Designing a minibinder against a bacterial NADPH-dependent FMN reductase-like domain-containing protein

The site on this reductase-like protein mixes exposed methionine, leucine and proline side chains with several arginines, a lysine and an aspartate. A binder has to cover nonpolar surface while accommodating charged groups that are costly to take out of water. All structures and outcomes below are model predictions, and none has been measured.

Target sequence: MTIKLLAFSGSSRRDSLNGRLLAAGVAAARAQGAEVTLLDLRELALPIYDGDLEAESGLPAGAFAFRRALAAHHALLVASPEYNGLFSPLLKNAVDWASRPVAGEAQPFSGRVAGLLAASPGALGGMRALPVVRQLFNNLGVLVTPGMLSLPHADQAFAADGQLLDATRRKALDRVVGDLLATAGALRPPTA

Starting binder, 94 residues: SREKIRKFARELQQSQDAFLMFGYEGQAYLIYAFLKELFPEIPPEKIEAFTETPEFKELKQELLELLANNASEDEIFEKLEEIVEAFEEYVRNN

The predicted pose of the binder on its target:
Amino acid sequence: MTIKLLAFSGSSRRDSLNGRLLAAGVAAARAQGAEVTLLDLRELALPIYDGDLEAESGLPAGAFAFRRALAAHHALLVASPEYNGLFSPLLKNAVDWASRPVAGEAQPFSGRVAGLLAASPGALGGMRALPVVRQLFNNLGVLVTPGMLSLPHADQAFAADGQLLDATRRKALDRVVGDLLATAGALRPPTA
Amino acid sequence: SREKIRKFARELQQSQDAFLMFGYEGQAYLIYAFLKELFPEIPPEKIEAFTETPEFKELKQELLELLANNASEDEIFEKLEEIVEAFEEYVRNN
């Protein structure tokens, strides 16, 4: 069975460190036989979640698009920047909109498997965000694989072609991706 | 060298809850990255091999216990010095 992997970054900046790390993860997943869809959360054009807006107008088109993408894939690969020890507002907001109940539809996160990445220029590489992203996804019924990766000093970590310079870091990324794909293959979450 | 160890000790002290929740492989990887910064001339494979030894695992356990008990920056610094000394001995013998 070919694993369908949805990949997205919580970064709102072009050419971000987390975007570069995600791209390396996508390359690793494709090399391991996954069918990867790369989603740019910025293109969903979601307003800040607002219960009055939802009551008046329903879910925006971008929320339905994200819901459909989640439902169509077995696994998620997520690179989250760390803001104040937590995830980004872009990531949280996209998740908040997509998780709203829709009559006649299953909750789109439930049963998915996720692998988590973080990068920063600092010594901890965005590590503080990863346990809270795991908690967020666990609350939504996503199984997060144990091998989360943080990438310290990420401003110095990439070759010009986007490859991670450190072979040990490349092996760690390959393992995160490999465990993610193997877990999704074993669980075989339903897709729509 | 001592300044880099002190800086890392401060980072760990300020982030102890997140580090404790990060999991064994992630914790080992961050210490690997720290050792790589201190010893850029040593092949990364040797640093990785050290983090798989029982001696490293014991020292990491002791560091985790310090963090779980709100150890001071100085206590964390001293434990990191022990890890660095163990790595230096490992390099001499391997």

At the start, the binder's first helix lies against target Ala123, Leu124, Met127, Arg128 and Pro131. Binder Phe22, in the following loop, rests on target Met127, Leu130, Met148 and Ser150. The second helix reaches target Pro152, His153 and the stretch from Asp166 to Arg175, while the third meets Thr168 and Lys171. Every replacement is in the binder, and each mutant is built on and compared with the best design so far.

1. Ala33Asp + Glu37His is predicted to bind far better than the start. In the second helix, Asp33 keeps alanine's contact with target Pro152 and adds a salt bridge to Arg169, which apparently outweighs having the target's negative Asp166 nearby. Position 37 trades a hydrogen bond to target His153 for packing against it. This mutant cannot separate the two effects, and both replacements are carried forward.

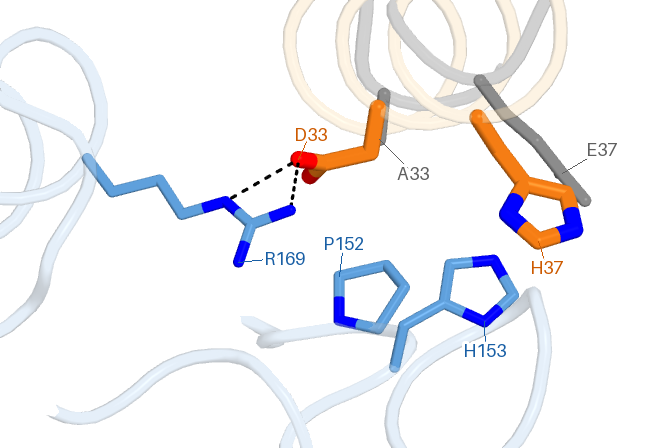
Ala33Asp + Glu37His, with old side chains in gray, new ones in orange, and target Pro152, His153 and Arg169 in blue. The close-ups each come from a single predicted structure, whose polar contacts are dashed; the text counts only contacts that most of the models share.

2. Ser15Ala + Gly23Asp is predicted to stabilize the complex further. Ala15, in the first helix, touches target Arg128 as serine did. Loop residue Gly23 had no steady partner, whereas Asp23 forms a salt bridge with target Arg175, a plausible source of the gain. Nearby, binder Ala18 picks up target Pro131, and binder Met21 loses a backbone hydrogen bond to Arg134. Both replacements stay, making this the best design so far.

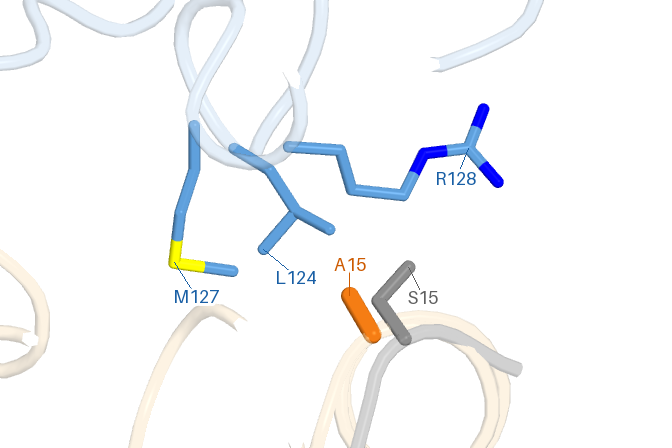
Ser15Ala beside target Leu124, Met127 and Arg128.

3. Ala18Trp + Glu48Tyr is predicted to weaken binding. Tryptophan hydrogen-bonds to the backbone of target Arg128 but gives up alanine's contact with Met127. In the third helix, Tyr48 still touches target Thr168, without glutamate's hydrogen bond to it or salt bridge to Lys171. Either replacement could be responsible, and neither is kept.

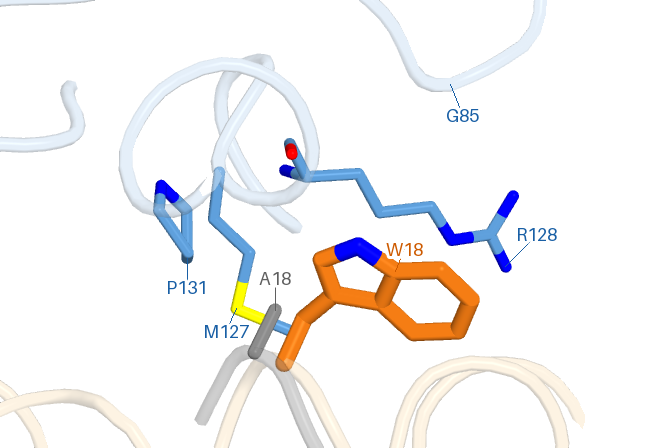
Ala18Trp with target Gly85, Met127, Arg128 and Pro131.

4. Phe19Gln + Phe22Asn is much less likely to bind, by the model. Both rings lay against target Met127, and Phe22 also covered Leu130, Met148 and Ser150. Now Gln19 meets target Arg128, Asn22 has no stable contact, and the binder shifts so that its Ala18 loses its packing. Polar amides are probably poor substitutes on this largely nonpolar patch, and the pair is dropped.

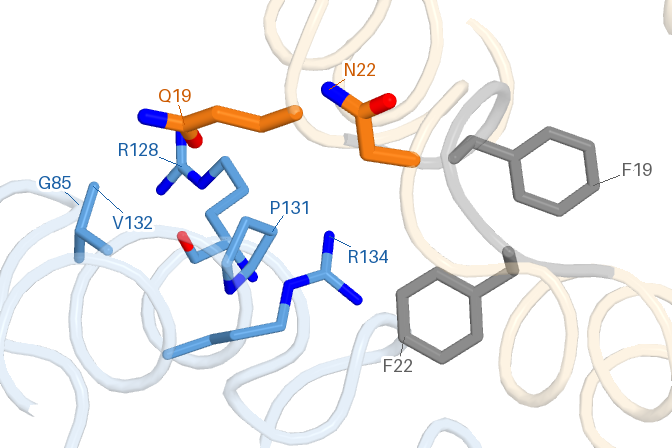
Phe19Gln + Phe22Asn, with the old binder overlaid on the new pose, near target Arg128, Pro131, Val132 and Arg134.

5. Asp23Gly + His37Glu is predicted to bind worse. Restoring these starting residues removes the salt bridge from position 23 to target Arg175, and binder Glu25 stops packing against that arginine. Hydrogen bonds return between Glu37 and target His153 and between binder Met21 and target Arg134, but they seem not to compensate. Asp23 and His37 remain.

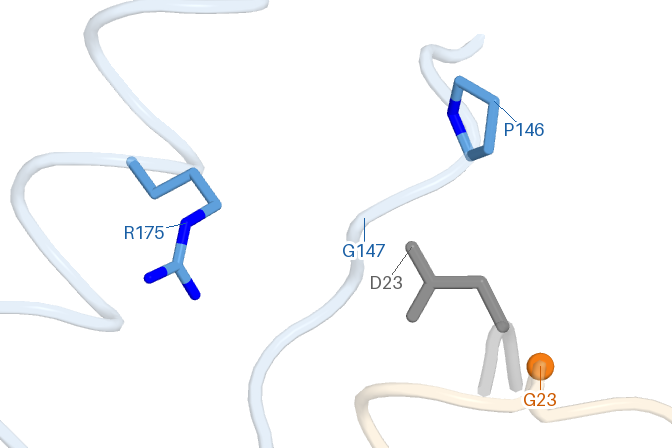
Asp23Gly near target Pro146, Gly147 and Arg175.

6. Ala18Ile + Asp23Gln is predicted to be strongly deleterious. Isoleucine touches the same target residues as alanine (Met127, Arg128 and Pro131), so its bulk brings no new partner, and binder Ala15 loses Arg128. Neutral Gln23 fails to hold target Arg175. Crowding at position 18 and lost charge pairing may both contribute, and the mutant is discarded.

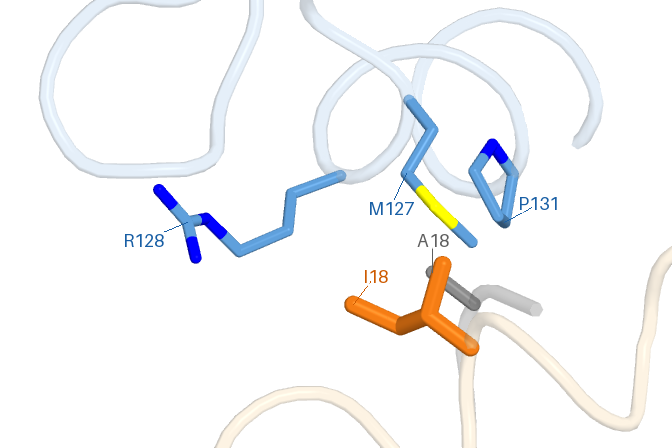
Ala18Ile against target Met127, Arg128 and Pro131.

7. Phe19Val + Glu48Gln is predicted to be neutral and is not adopted. Valine still reaches target Met127, suggesting that position 19 needs no ring. Gln48 loses the salt bridge to target Lys171 but keeps the Thr168 hydrogen bond that tyrosine lacked, so that bond may matter more than the charge. The bridge from binder Asp23 to target Arg175 also disappears, a caution against treating it as indispensable.

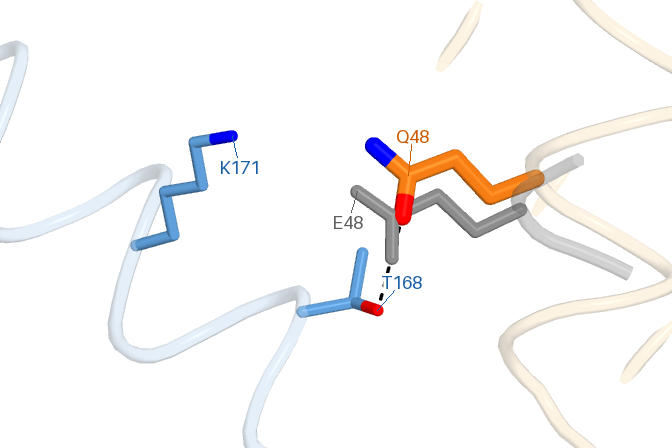
Glu48Gln beside target Thr168 and Lys171.

8. With His37Asp + Glu41Gln, predicted binding is essentially unchanged. Aspartate lies against target His153 as histidine did, and loop position 41 has no lasting contact with the target in either form. Histidine therefore seems replaceable at position 37, though the best design so far stands.

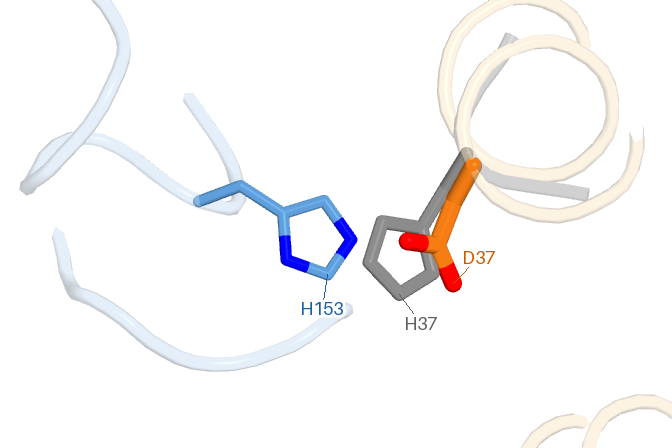
His37Asp next to target His153.

9. Asp33Ala + His37Glu is predicted to destabilize the complex severely and is set aside. Ala33 retains target Pro152 but loses both packing and charge pairing with Arg169, and binder Lys36 loses its salt bridge to Asp166. Glu37 still touches target His153. Since position 37 accepted an acid in mutant 8, removing Asp33 is the likelier cause, although a cost from glutamate cannot be excluded.

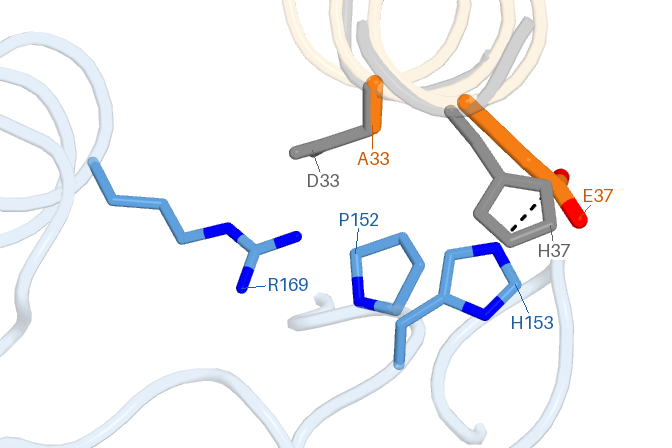
Asp33Ala + His37Glu with target Pro152, His153 and Arg169.

10. Phe22Ile + Asp23Tyr is predicted to bind far worse. The shorter, branched Ile22 keeps target Met127 and Met148 and adds Pro131, but no longer reaches Leu130 or Ser150. Tyr23 settles on target Pro146 in place of the Arg175 salt bridge. The loop's shape and charge change together, so the loss cannot be apportioned, and neither replacement is retained.

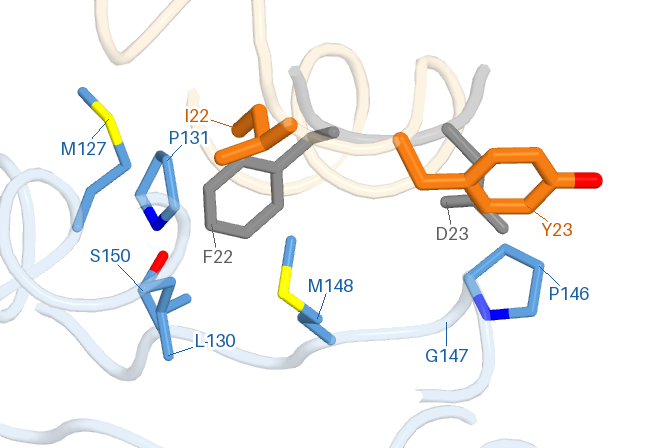
Phe22Ile + Asp23Tyr among target Met127, Leu130, Pro131, Pro146, Met148 and Ser150.

11. For Glu11Arg + His37Tyr, the predicted effect is neutral. Position 11, in the first helix, leans on target Leu124 with either charge, presumably through the nonpolar part of its side chain. Tyr37 preserves the contact with target His153. Both positions look permissive, and the design is left as it was.

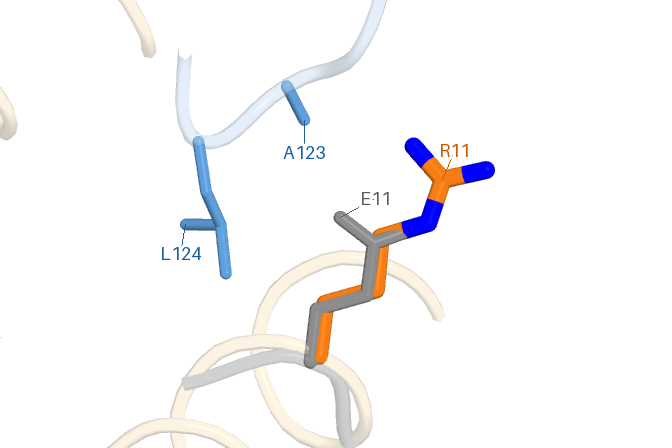
Glu11Arg beside target Ala123 and Leu124.

12. Met21Tyr + Asp23Met is predicted to weaken binding sharply. Met21, at the end of the first helix, rested on target Pro131, while tyrosine finds no steady partner. Met23 exchanges the salt bridge with target Arg175 for contact with Pro146. As in mutant 10, touching that proline does not appear to offset the losses, and the pair is rejected.

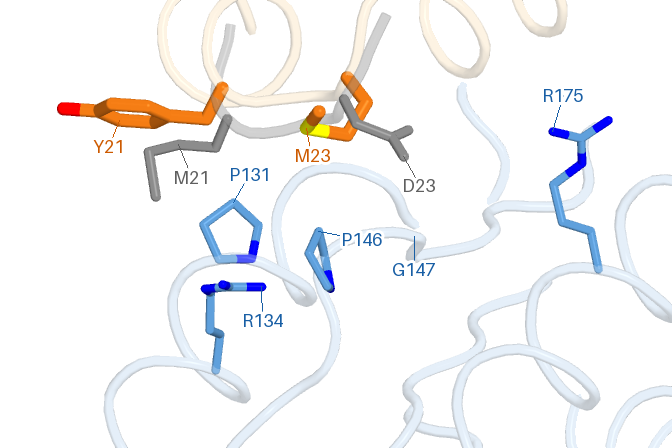
Met21Tyr + Asp23Met with target Pro131, Arg134, Pro146 and Arg175.

13. Phe22Met + Pro44Lys is far less likely to bind, according to the model. Methionine keeps target Met127, Leu130 and Met148 but loses Ser150, and a flexible chain may fill this space less well than a flat ring. Position 44 only grazes the target before and after, yet replacing a proline in the third helix could alter the backbone. Second-helix contacts do rearrange, with binder Tyr29 leaving target Ala172 and binder Tyr32 leaving Thr168. Neither replacement goes forward.

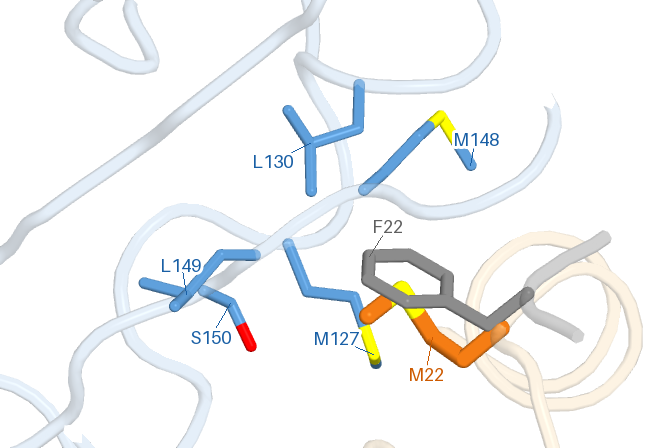
Phe22Met against target Met127, Leu130, Met148 and Ser150.

14. Ala15Gln + Tyr32Ser is predicted to be highly deleterious. Gln15 adds target Leu124 and Met127 to the existing Arg128 contact. In the second helix, however, little Ser32 loses tyrosine's hydrogen bond to target Asp166 and its packing across Asp166, Thr168 and Arg169. The missing ring is the more obvious explanation, though glutamine may also crowd its site. The mutant is not kept.

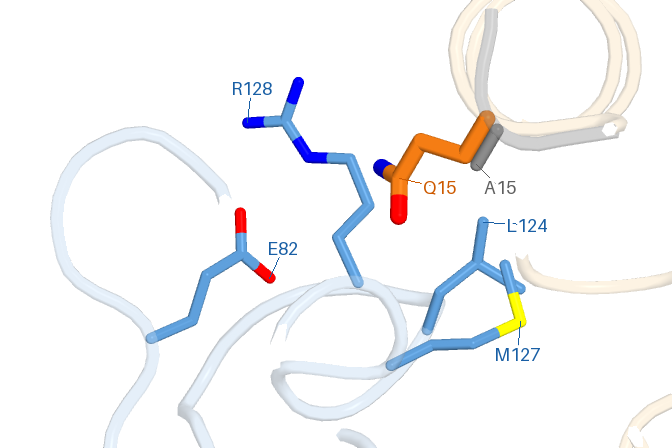
Ala15Gln near target Glu82, Leu124, Met127 and Arg128.

15. Ala15Gly + Phe19Ile is predicted to destabilize the complex and is also dropped. Without alanine's methyl group, position 15 only brushes target Arg128 and Leu124, and glycine generally makes helices less stable. Ile19 maintains contact with target Met127, as the tolerated valine did, so suspicion falls mainly on glycine.

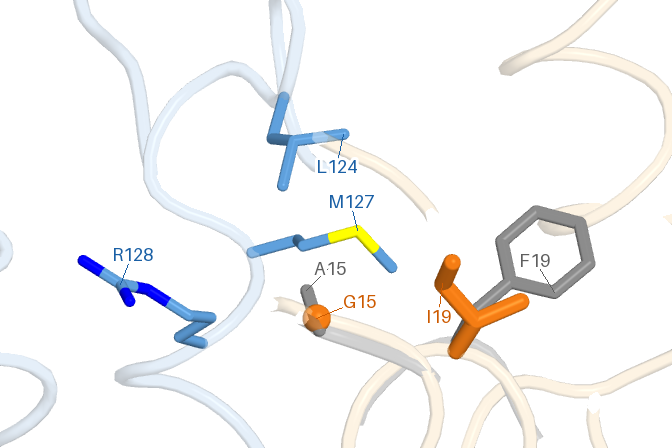
Ala15Gly + Phe19Ile with target Leu124, Met127 and Arg128.

The best design overall is mutant 2, which differs from the start by Ser15Ala + Gly23Asp + Ala33Asp + Glu37His. It is predicted to bind far better than the starting binder, and its interface is modelled with confidence.

Final sequence: SREKIRKFARELQQAQDAFLMFDYEGQAYLIYDFLKHLFPEIPPEKIEAFTETPEFKELKQELLELLANNASEDEIFEKLEEIVEAFEEYVRNN

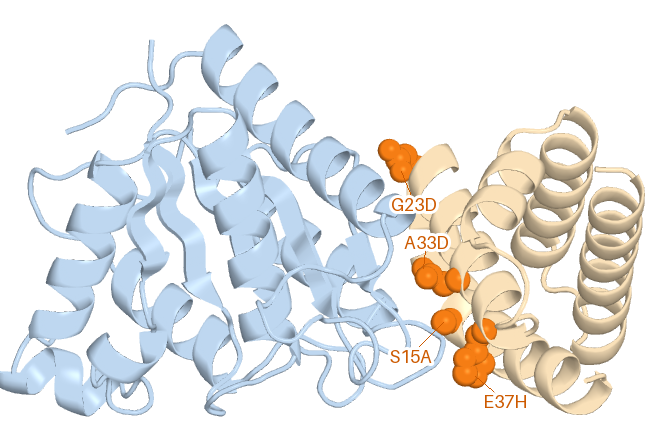
The final complex, with the target in pale blue, the binder in pale orange and the side chains that differ from the start as orange spheres.

Because replacements came in pairs, the preferences of individual positions are inferences. The predictions favor a binder with two aromatic anchors: Phe22 on the target patch around Met127, Leu130 and Met148, and Tyr32 across target Asp166, Thr168 and Arg169. Next to these they favor short acidic side chains, with Asp23 facing target Arg175 and Asp33 facing target Arg169. Elsewhere on the binder, they support alanine at 15 and 18, a nonpolar residue at 19, methionine at 21, and a side chain at 48 that can hydrogen-bond to target Thr168. Binder positions 11, 37 and 41 appear more forgiving. The predictions argue against giving up either aromatic anchor or either aspartate, adding bulk at 18, or placing glycine at 15.